Researcher: Which surface does this antibody Fv cover on its target, an ABM domain-containing protein from Methanosarcinaceae?

The target is: MTIRVVAKNQVKPEKVQEFMGLCKNLVEETLKEEGCIEYGVYQELENPEALTMLEEWKDESSLDEHLKSNHFREIFPLLSECLEKETEISICRKKL

The starting binder is: VH: QVQLVQSGAEVKKPGASVKVSCKASGYLILYRAIHWVRQAPGQGLEYMGWIVLKDGLTNYAQKFQGRVTMTRDTSISTVYMEVRRLRSDDTAVYYCATGLSEINVWGQGTLVTVSS VL: DIVMTQSPSSLSASVGDRVTITCRASQNVVDFLHWYQHEPGKAPKLLIYAASNLQGGVTSRFSGSGSGTDFTLTISTLQPEDFATYYCLQDWDDPYTFGGGTKVDIK

Modelled complex:
Amino acid sequence: MTIRVVAKNQVKPEKVQEFMGLCKNLVEETLKEEGCIEYGVYQELENPEALTMLEEWKDESSLDEHLKSNHFREIFPLLSECLEKETEISICRKKL
Amino acid sequence: QVQLVQSGAEVKKPGASVKVSCKASGYLILYRAIHWVRQAPGQGLEYMGWIVLKDGLTNYAQKFQGRVTMTRDTSISTVYMEVRRLRSDDTAVYYCATGLSEINVWGQGTLVTVSS
Amino acid sequence: DIVMTQSPSSLSASVGDRVTITCRASQNVVDFLHWYQHEPGKAPKLLIYAASNLQGGVTSRFSGSGSGTDFTLTISTLQPEDFATYYCLQDWDDPYTFGGGTKVDIK
């Protein structure tokens, strides 16, 4: 079953450009992964510092390989430094 | 890699309670539901319910509603499953299990023997 | 609760045989139907997820088919290590429910 990940980030106002630059690199490399169905960054229209990753993975092992990848392991700590608070993660399966 | 390690075997008398622990480790472990499944001697697998490690949300199969309580301690990534008012037909191997979607990782099992 | 009716409850087979096990759901479970192998003294092992997908590390002798209410697990060429009990599980709706199991014994 495919796995959808929703990762909501509240980014420090002064770090939004840095966050987006890091995300651009992460998205580019992640979309090359065989098990990646969807991977993008979305900005809330009413809260510009709220930036959400919307991801879809073929299966659990594909997500596991992503979390072990060089591009994730190198970029994720840098993204974390840009945040006001810990990322809020929802992991879902597609039912309909 | 996700792993589930359960507490050791227990022998109980009818009417007592038993509390089995399941320590979870691995990526995204706090966001996983931990399921409980048992198998009595000579019987099939029986689903009991689930608990989410992060927020403690639970769901119990109807047969176990009222006798089974699941709790967790996020600081040690451990869930607990307690069966109260034990009967001899509660003798079983109890498993914890997990997966982001389908169950794909199992604990080693905990034998609970209820005898007078 | 969704009732999973598994058949046969047991069968005897020889190494090399093709084995077919069925599972019927009392309600539409779409493809939220998974197959597990269970050997005495070991934890259950996932074989097939979402009706037809082979779990990583599982031999391709196992295959699954079906959707909705009728599902089939097939072992194409039975091997000595395949003598076990097989269960279907639906996780479409709470509570999750197992089939009654199919014990595959050596003939």

Modeller: It covers a patch of helix and strand, together with both ends of the target chain. Every structure and binding outcome here is a computer prediction, not a measurement. HC and LC mark the binder's heavy- and light-chain residues, and unmarked residues are the target's. Numbering runs sequentially along each chain.

Researcher: Take tyrosine in place of HC Arg32, which forms a salt bridge with Glu60, and alanine in place of HC Glu102, which grazes Met1. How does this mutant compare with the start?

Modeller: It is predicted to bind more tightly and becomes the reference, the design on which further changes build. Both new residues brush Glu60, and HC Tyr32 also brushes Ile91. The HC Ser101 backbone gains a hydrogen bond to Glu60, HC Tyr27 trades Asp64 for Phe72, and LC Ala50 loses Met1. Removing an acid near Glu60 may help, but neither change is isolated.

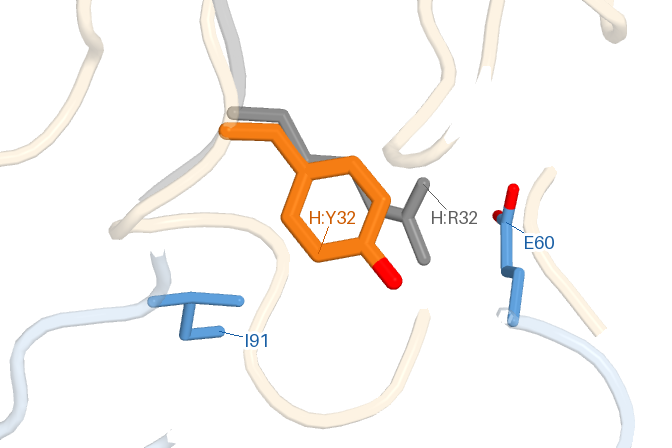
Tyrosine (orange) in place of HC Arg32 (gray), with target Glu60 and Ile91 (blue). In every panel, a dashed line is a polar contact in that particular model; some don't hold up in repeat predictions, and the text doesn't count them.

Researcher: LC Tyr49, in the framework, lightly contacts Asp59. Would leucine in its place bind more poorly?

Modeller: No, predicted binding is comparable, and the reference stays. Leucine makes no lasting contact, suggesting that this touch matters little.

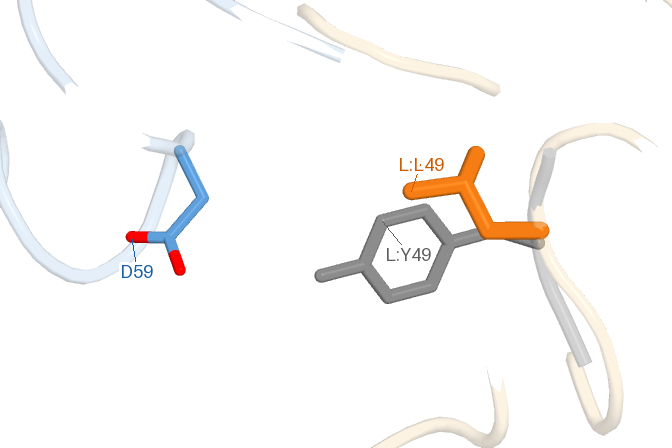
Leucine in place of LC Tyr49, with target Asp59.

Researcher: HC Ser101 bonds to Glu60 through its backbone. What does asparagine in its place do to affinity?

Modeller: It raises predicted affinity and is carried forward. Asparagine keeps that bond, hydrogen-bonds to the backbones of Met1 and Glu60, and lies against both, plus Ile3 and Asp59. Its own backbone also bonds to Arg93. The longer amide probably reaches partners that serine cannot.

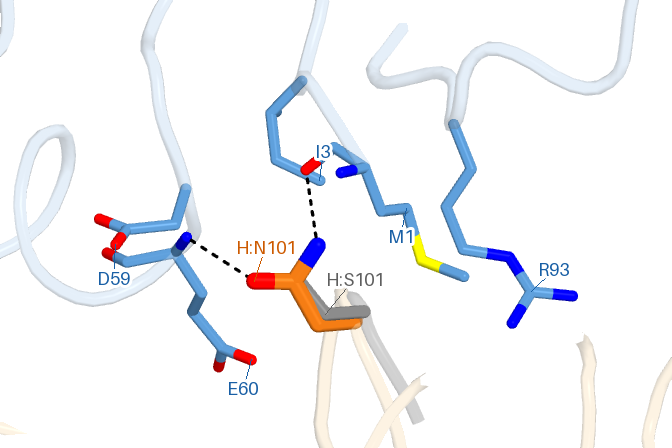
Asparagine in place of HC Ser101, with target Met1, Ile3, Asp59, Glu60 and Arg93.

Researcher: LC Asp91 pairs with Arg93, and LC Trp92 rests against Lys95. Do glutamate and aspartate in their respective places reduce affinity?

Modeller: Yes, computed affinity falls, so neither is kept. Both acids form salt bridges, with Arg93 and Lys95 respectively, and retain their backbone bonds, but HC Asn101 loses its bond to Arg93. An extra charge pair may not repay that loss and the missing tryptophan packing.

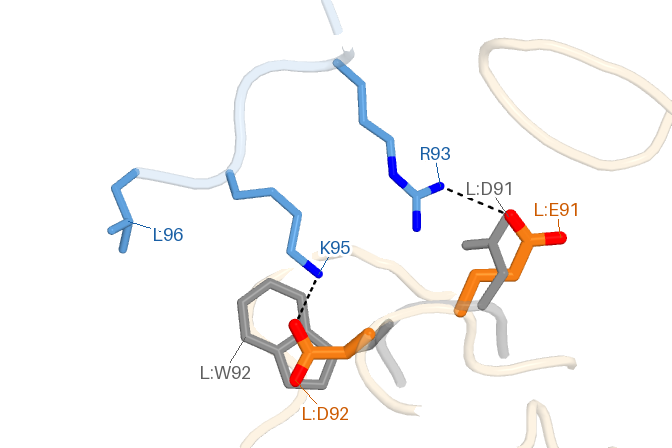
Glutamate in place of LC Asp91 and aspartate in place of LC Trp92, with target Arg93 and Lys95.

Researcher: HC Leu100 nestles against Ile3, Glu60 and Ile91, and its backbone bonds to Glu60. What is expected from histidine in its place?

Modeller: Probably greatly diminished binding. Histidine keeps Glu60 and Ile91 but loses Ile3, while HC Leu28 loses Ile91. A polar ring seems ill suited to a site lined by isoleucines.

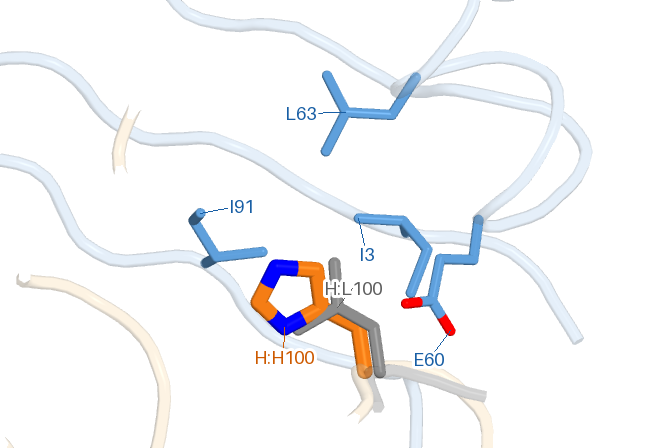
Histidine in place of HC Leu100, with target Ile3, Glu60 and Ile91.

Researcher: Take phenylalanine in place of HC Tyr27, which meets Leu67, Phe72 and Phe76, and threonine in place of LC Asn53, which has no stable contact. How does binding compare?

Modeller: It is modelled as tighter, and both changes join the reference. Phenylalanine meets the same three residues, and threonine finds no steady partner. Shedding a hydroxyl may suit this hydrophobic patch, but the contacts do not show which change helps.

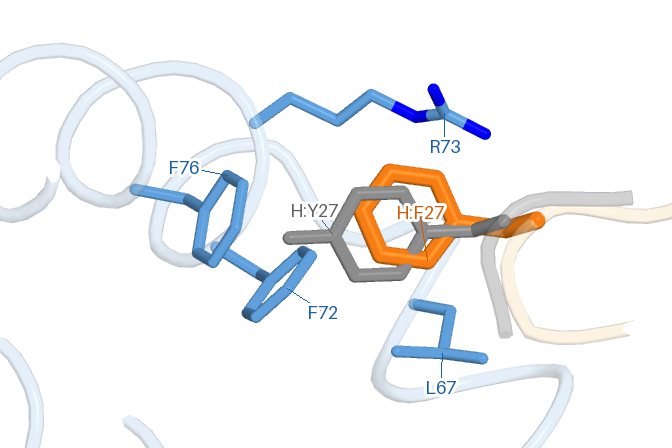
Phenylalanine in place of HC Tyr27, with target Leu67, Phe72 and Phe76.

Researcher: HC Tyr32 brushes Glu60 and Ile91, and HC Asn104 hydrogen-bonds to Glu60. Would glycine and aspartate in their respective places bind more poorly?

Modeller: Yes, far more poorly in the prediction, which cannot place the binder reliably. Aspartate might repel Glu60, and glycine might loosen its loop.

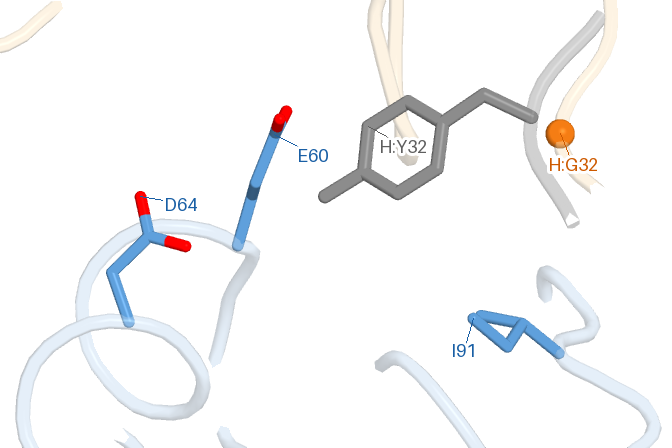
Glycine in place of HC Tyr32, overlaid on the earlier design's pose, with target Glu60, Asp64 and Ile91.

Researcher: Consider arginine in place of HC Lys54, which has no regular partner, with tyrosine in place of HC Leu100, beside Ile3, Glu60 and Ile91. What happens to affinity?

Modeller: Predicted affinity drops sharply. Arginine finds no partner either, while tyrosine keeps Glu60 and Ile91 but loses Ile3. The parallel with histidine suggests that rings fit badly here, though arginine could contribute.

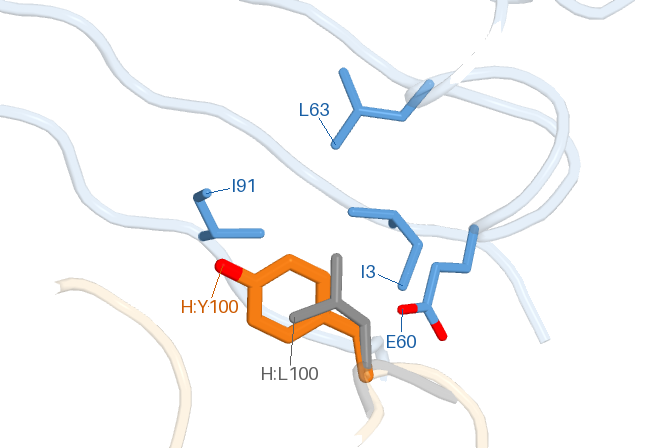
Tyrosine in place of HC Leu100, with target Ile3, Glu60 and Ile91.

Researcher: HC Phe27 contacts Leu67, Phe72 and Phe76, and HC Tyr31 covers Ile89 and Ile91. Do tryptophan and leucine in their respective places reduce affinity?

Modeller: Yes, the modelled affinity is lower. Both keep their partners, but HC Leu100 no longer packs against Ile3, nor HC Asn101 against Met1. The altered shapes may shift how the neighbouring loop sits.

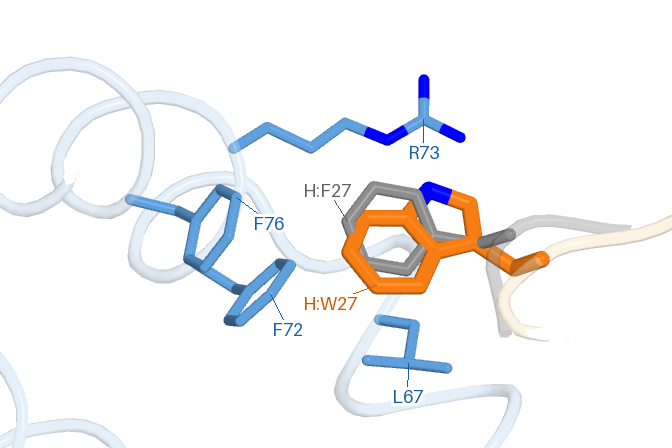
Tryptophan in place of HC Phe27, with target Leu67, Phe72 and Phe76.

Researcher: What is expected from asparagine in place of HC Tyr32 and serine in place of HC Gly99? Both originals graze Glu60, and the tyrosine also grazes Ile91.

Modeller: Probably much weaker binding, with no trustworthy arrangement of the complex. These residues may support loop shape, though no contacts are available to confirm it.

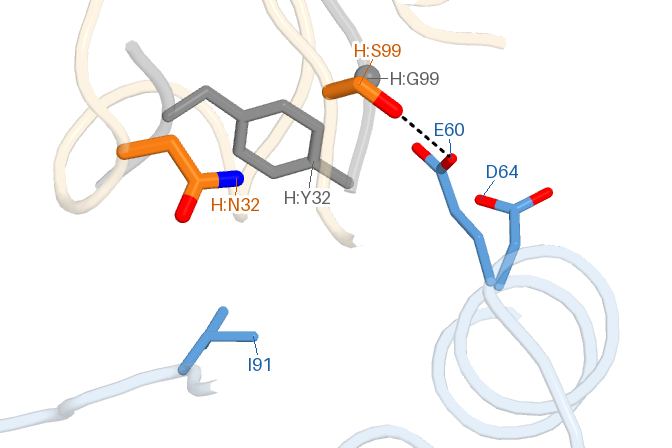
Asparagine in place of HC Tyr32 and serine in place of HC Gly99, with target Glu60, Asp64 and Ile91.

Researcher: Take tyrosine in place of LC Phe32, which lies against Met1, Arg93 and Lys95, and leucine in place of LC Asp91, the partner of Arg93. How does this mutant compare?

Modeller: It is predicted to bind far more weakly than the reference. Tyrosine keeps the packing and adds a hydrogen bond to the Lys94 backbone, but leucine only skims Arg93, losing the salt bridge and backbone bond. HC Asn101 also loses its Met1 packing and Arg93 bond. Leaving that arginine unpaired is the likeliest cost.

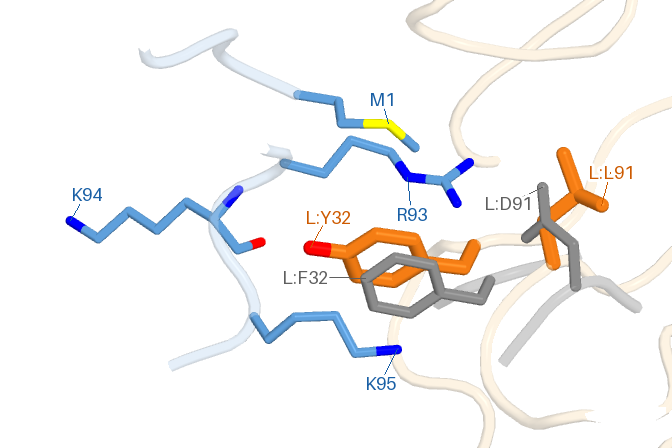
Tyrosine in place of LC Phe32 and leucine in place of LC Asp91, with target Met1, Arg93, Lys94 and Lys95.

Researcher: Would valine in place of HC Leu100, against Ile3, Glu60 and Ile91, bind more poorly?

Modeller: Yes, computed binding is weaker. Valine keeps all those partners, and HC Tyr32 now packs against Ile91, so the contacts do not explain it. The shorter side chain may fill the space less well.

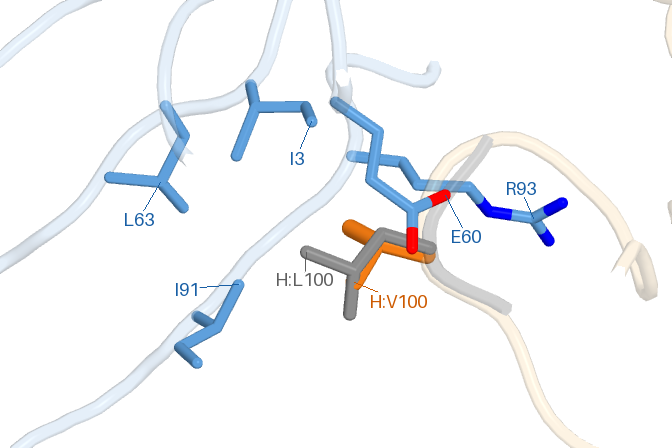
Valine in place of HC Leu100, with target Ile3, Glu60 and Ile91.

Researcher: HC Asn101 bonds to the Met1 and Glu60 backbones and also contacts Ile3 and Arg93. What does tyrosine in its place do to affinity?

Modeller: It greatly reduces predicted affinity. Tyrosine leans on Met1 and Arg93 and keeps the backbone bond to Arg93, but the amide's bonds and the Ile3 contact vanish. Bulk apparently cannot replace that polar fit.

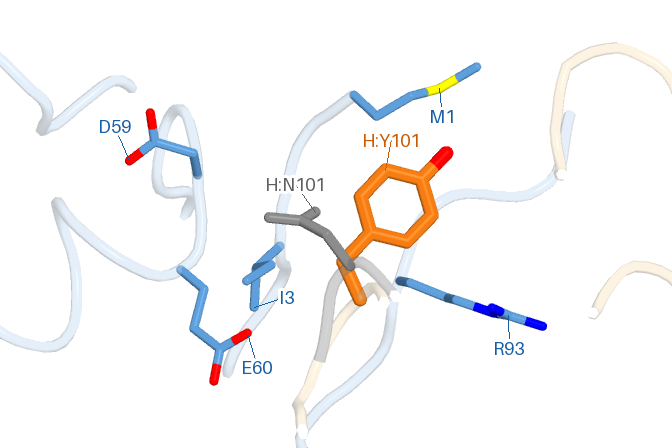
Tyrosine in place of HC Asn101, with target Met1, Ile3, Glu60 and Arg93.

Researcher: HC Leu28 touches Leu67 and Ile91, and HC Tyr32 skims Glu60 and Ile91. Do phenylalanine and histidine in their respective places reduce affinity?

Modeller: Yes, it is predicted to fall. Phenylalanine adds Ile89 to the leucine's partners, while histidine holds no steady contact. Either crowding by the larger ring or loss of the tyrosine could be responsible.

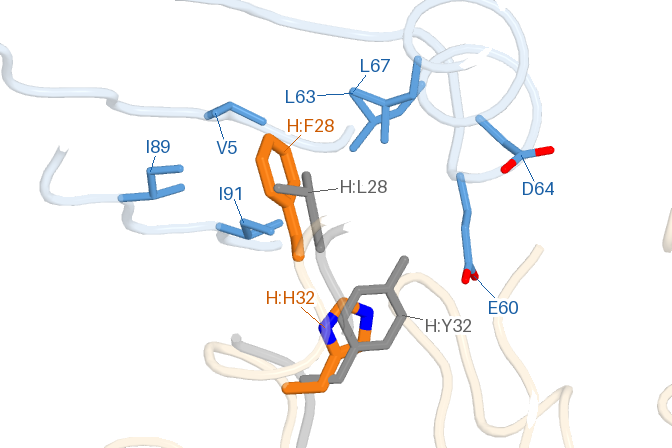
Phenylalanine in place of HC Leu28 and histidine in place of HC Tyr32, with target Glu60, Leu67, Ile89 and Ile91.

Researcher: What is expected from alanine in place of HC Asn101, whose amide links the Met1 and Glu60 backbones?

Modeller: Probably diminished binding. Only the backbone bond to Arg93 survives, again pointing to the amide's value. The penalty is smaller than tyrosine's, perhaps because alanine crowds nothing.

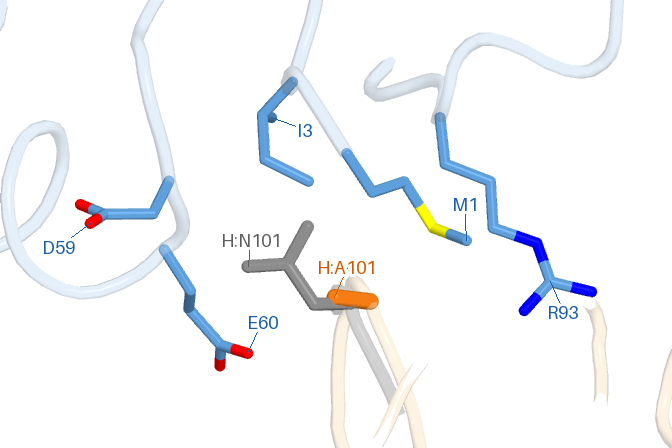
Alanine in place of HC Asn101, with target Met1, Ile3, Glu60 and Arg93.

Researcher: HC Tyr31 covers Ile89 and Ile91. How does the mutant with aspartate in its place compare?

Modeller: Its modelled binding is far weaker, and its position on the target is uncertain. Burying a charge against two isoleucines is probably costly.

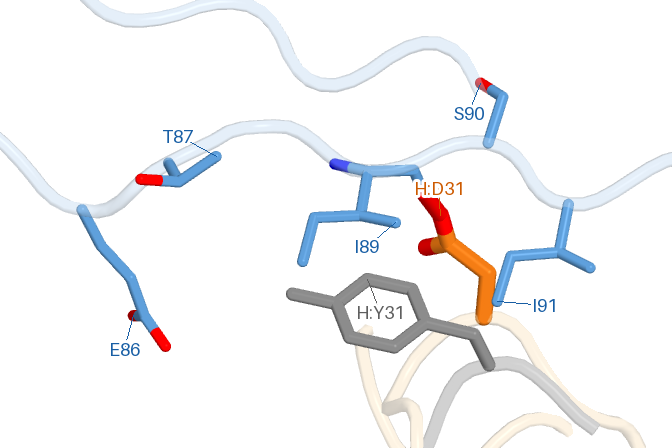
Aspartate in place of HC Tyr31, with target Glu86, Ile89 and Ile91.

Researcher: LC Ala50 rests on Met1 in the reference, and LC Tyr96 just reaches Arg93. Would tyrosine and phenylalanine in their respective places bind more poorly?

Modeller: Yes, that is the prediction. The new tyrosine still meets Met1, but HC Asn101 stops packing there, and phenylalanine has no stable contact. Crowding around Met1 or the missing hydroxyl near Arg93 may explain it.

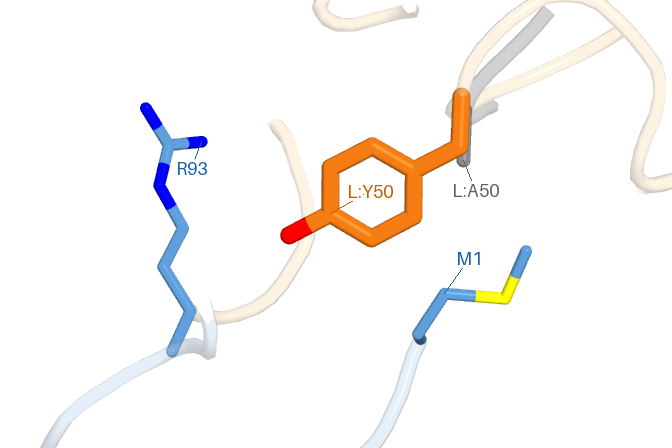
Tyrosine in place of LC Ala50, with target Met1 and Arg93.

Researcher: HC Gly99 makes slight contact with Glu60. What does asparagine in its place do to affinity?

Modeller: Computed affinity falls steeply, and no dependable pose emerges. The loop may need glycine's small size or backbone freedom.

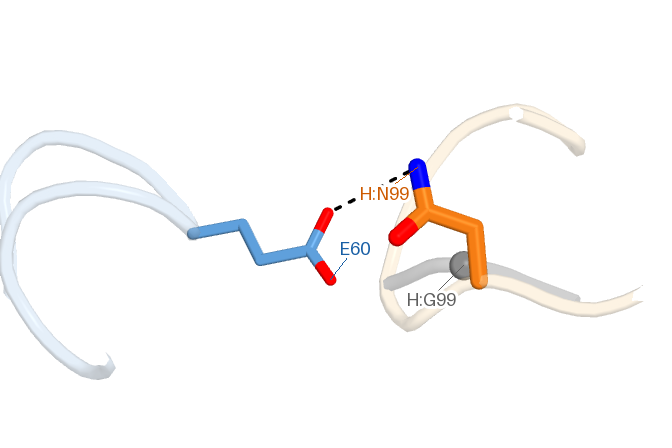
Asparagine in place of HC Gly99, with target Glu60.

Researcher: Which design is best overall?

Modeller: The reference carrying HC Phe27, HC Tyr32, HC Asn101, HC Ala102 and LC Thr53. It is predicted to bind far better than the start, with moderate confidence in its interface.

Its sequence is: VH: QVQLVQSGAEVKKPGASVKVSCKASGFLILYYAIHWVRQAPGQGLEYMGWIVLKDGLTNYAQKFQGRVTMTRDTSISTVYMEVRRLRSDDTAVYYCATGLNAINVWGQGTLVTVSS VL: DIVMTQSPSSLSASVGDRVTITCRASQNVVDFLHWYQHEPGKAPKLLIYAASTLQGGVTSRFSGSGSGTDFTLTISTLQPEDFATYYCLQDWDDPYTFGGGTKVDIK

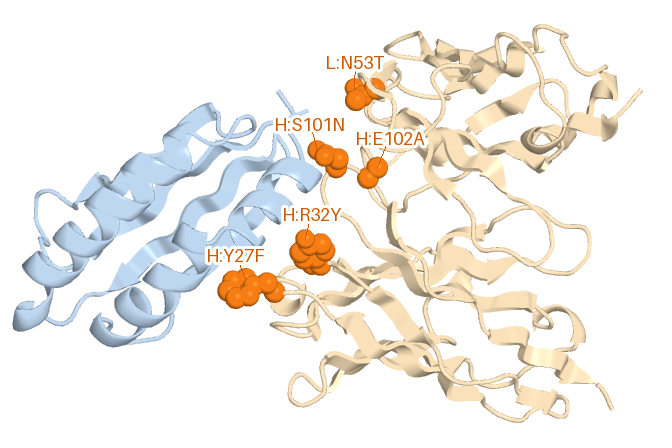
The final complex, with the target pale blue, the binder pale orange and side chains that differ from the start as orange spheres.

Researcher: What does this target want from a binder?

Modeller: The predictions favor hydrophobic cover for the helical patch and the strand isoleucines: HC Phe27 on Leu67, Phe72 and Phe76, HC Leu28 on Leu67 and Ile91, HC Tyr31 on Ile89 and Ile91, and HC Leu100 between Ile3 and Ile91. Beside these, they favor neutral amides, with HC Asn101 bonding to the Met1 and Glu60 backbones and HC Asn104 to Glu60. The target's basic end appears to suit the short acid LC Asp91 at Arg93, flanked by aromatic LC Phe32 and LC Trp92.

They disfavor rings or a shorter side chain at HC Leu100, losing the amide of HC Asn101, an acid at HC Tyr31 and enlarging HC Gly99. Paired changes also caution against replacing HC Tyr32 or leaving Arg93 without its acid.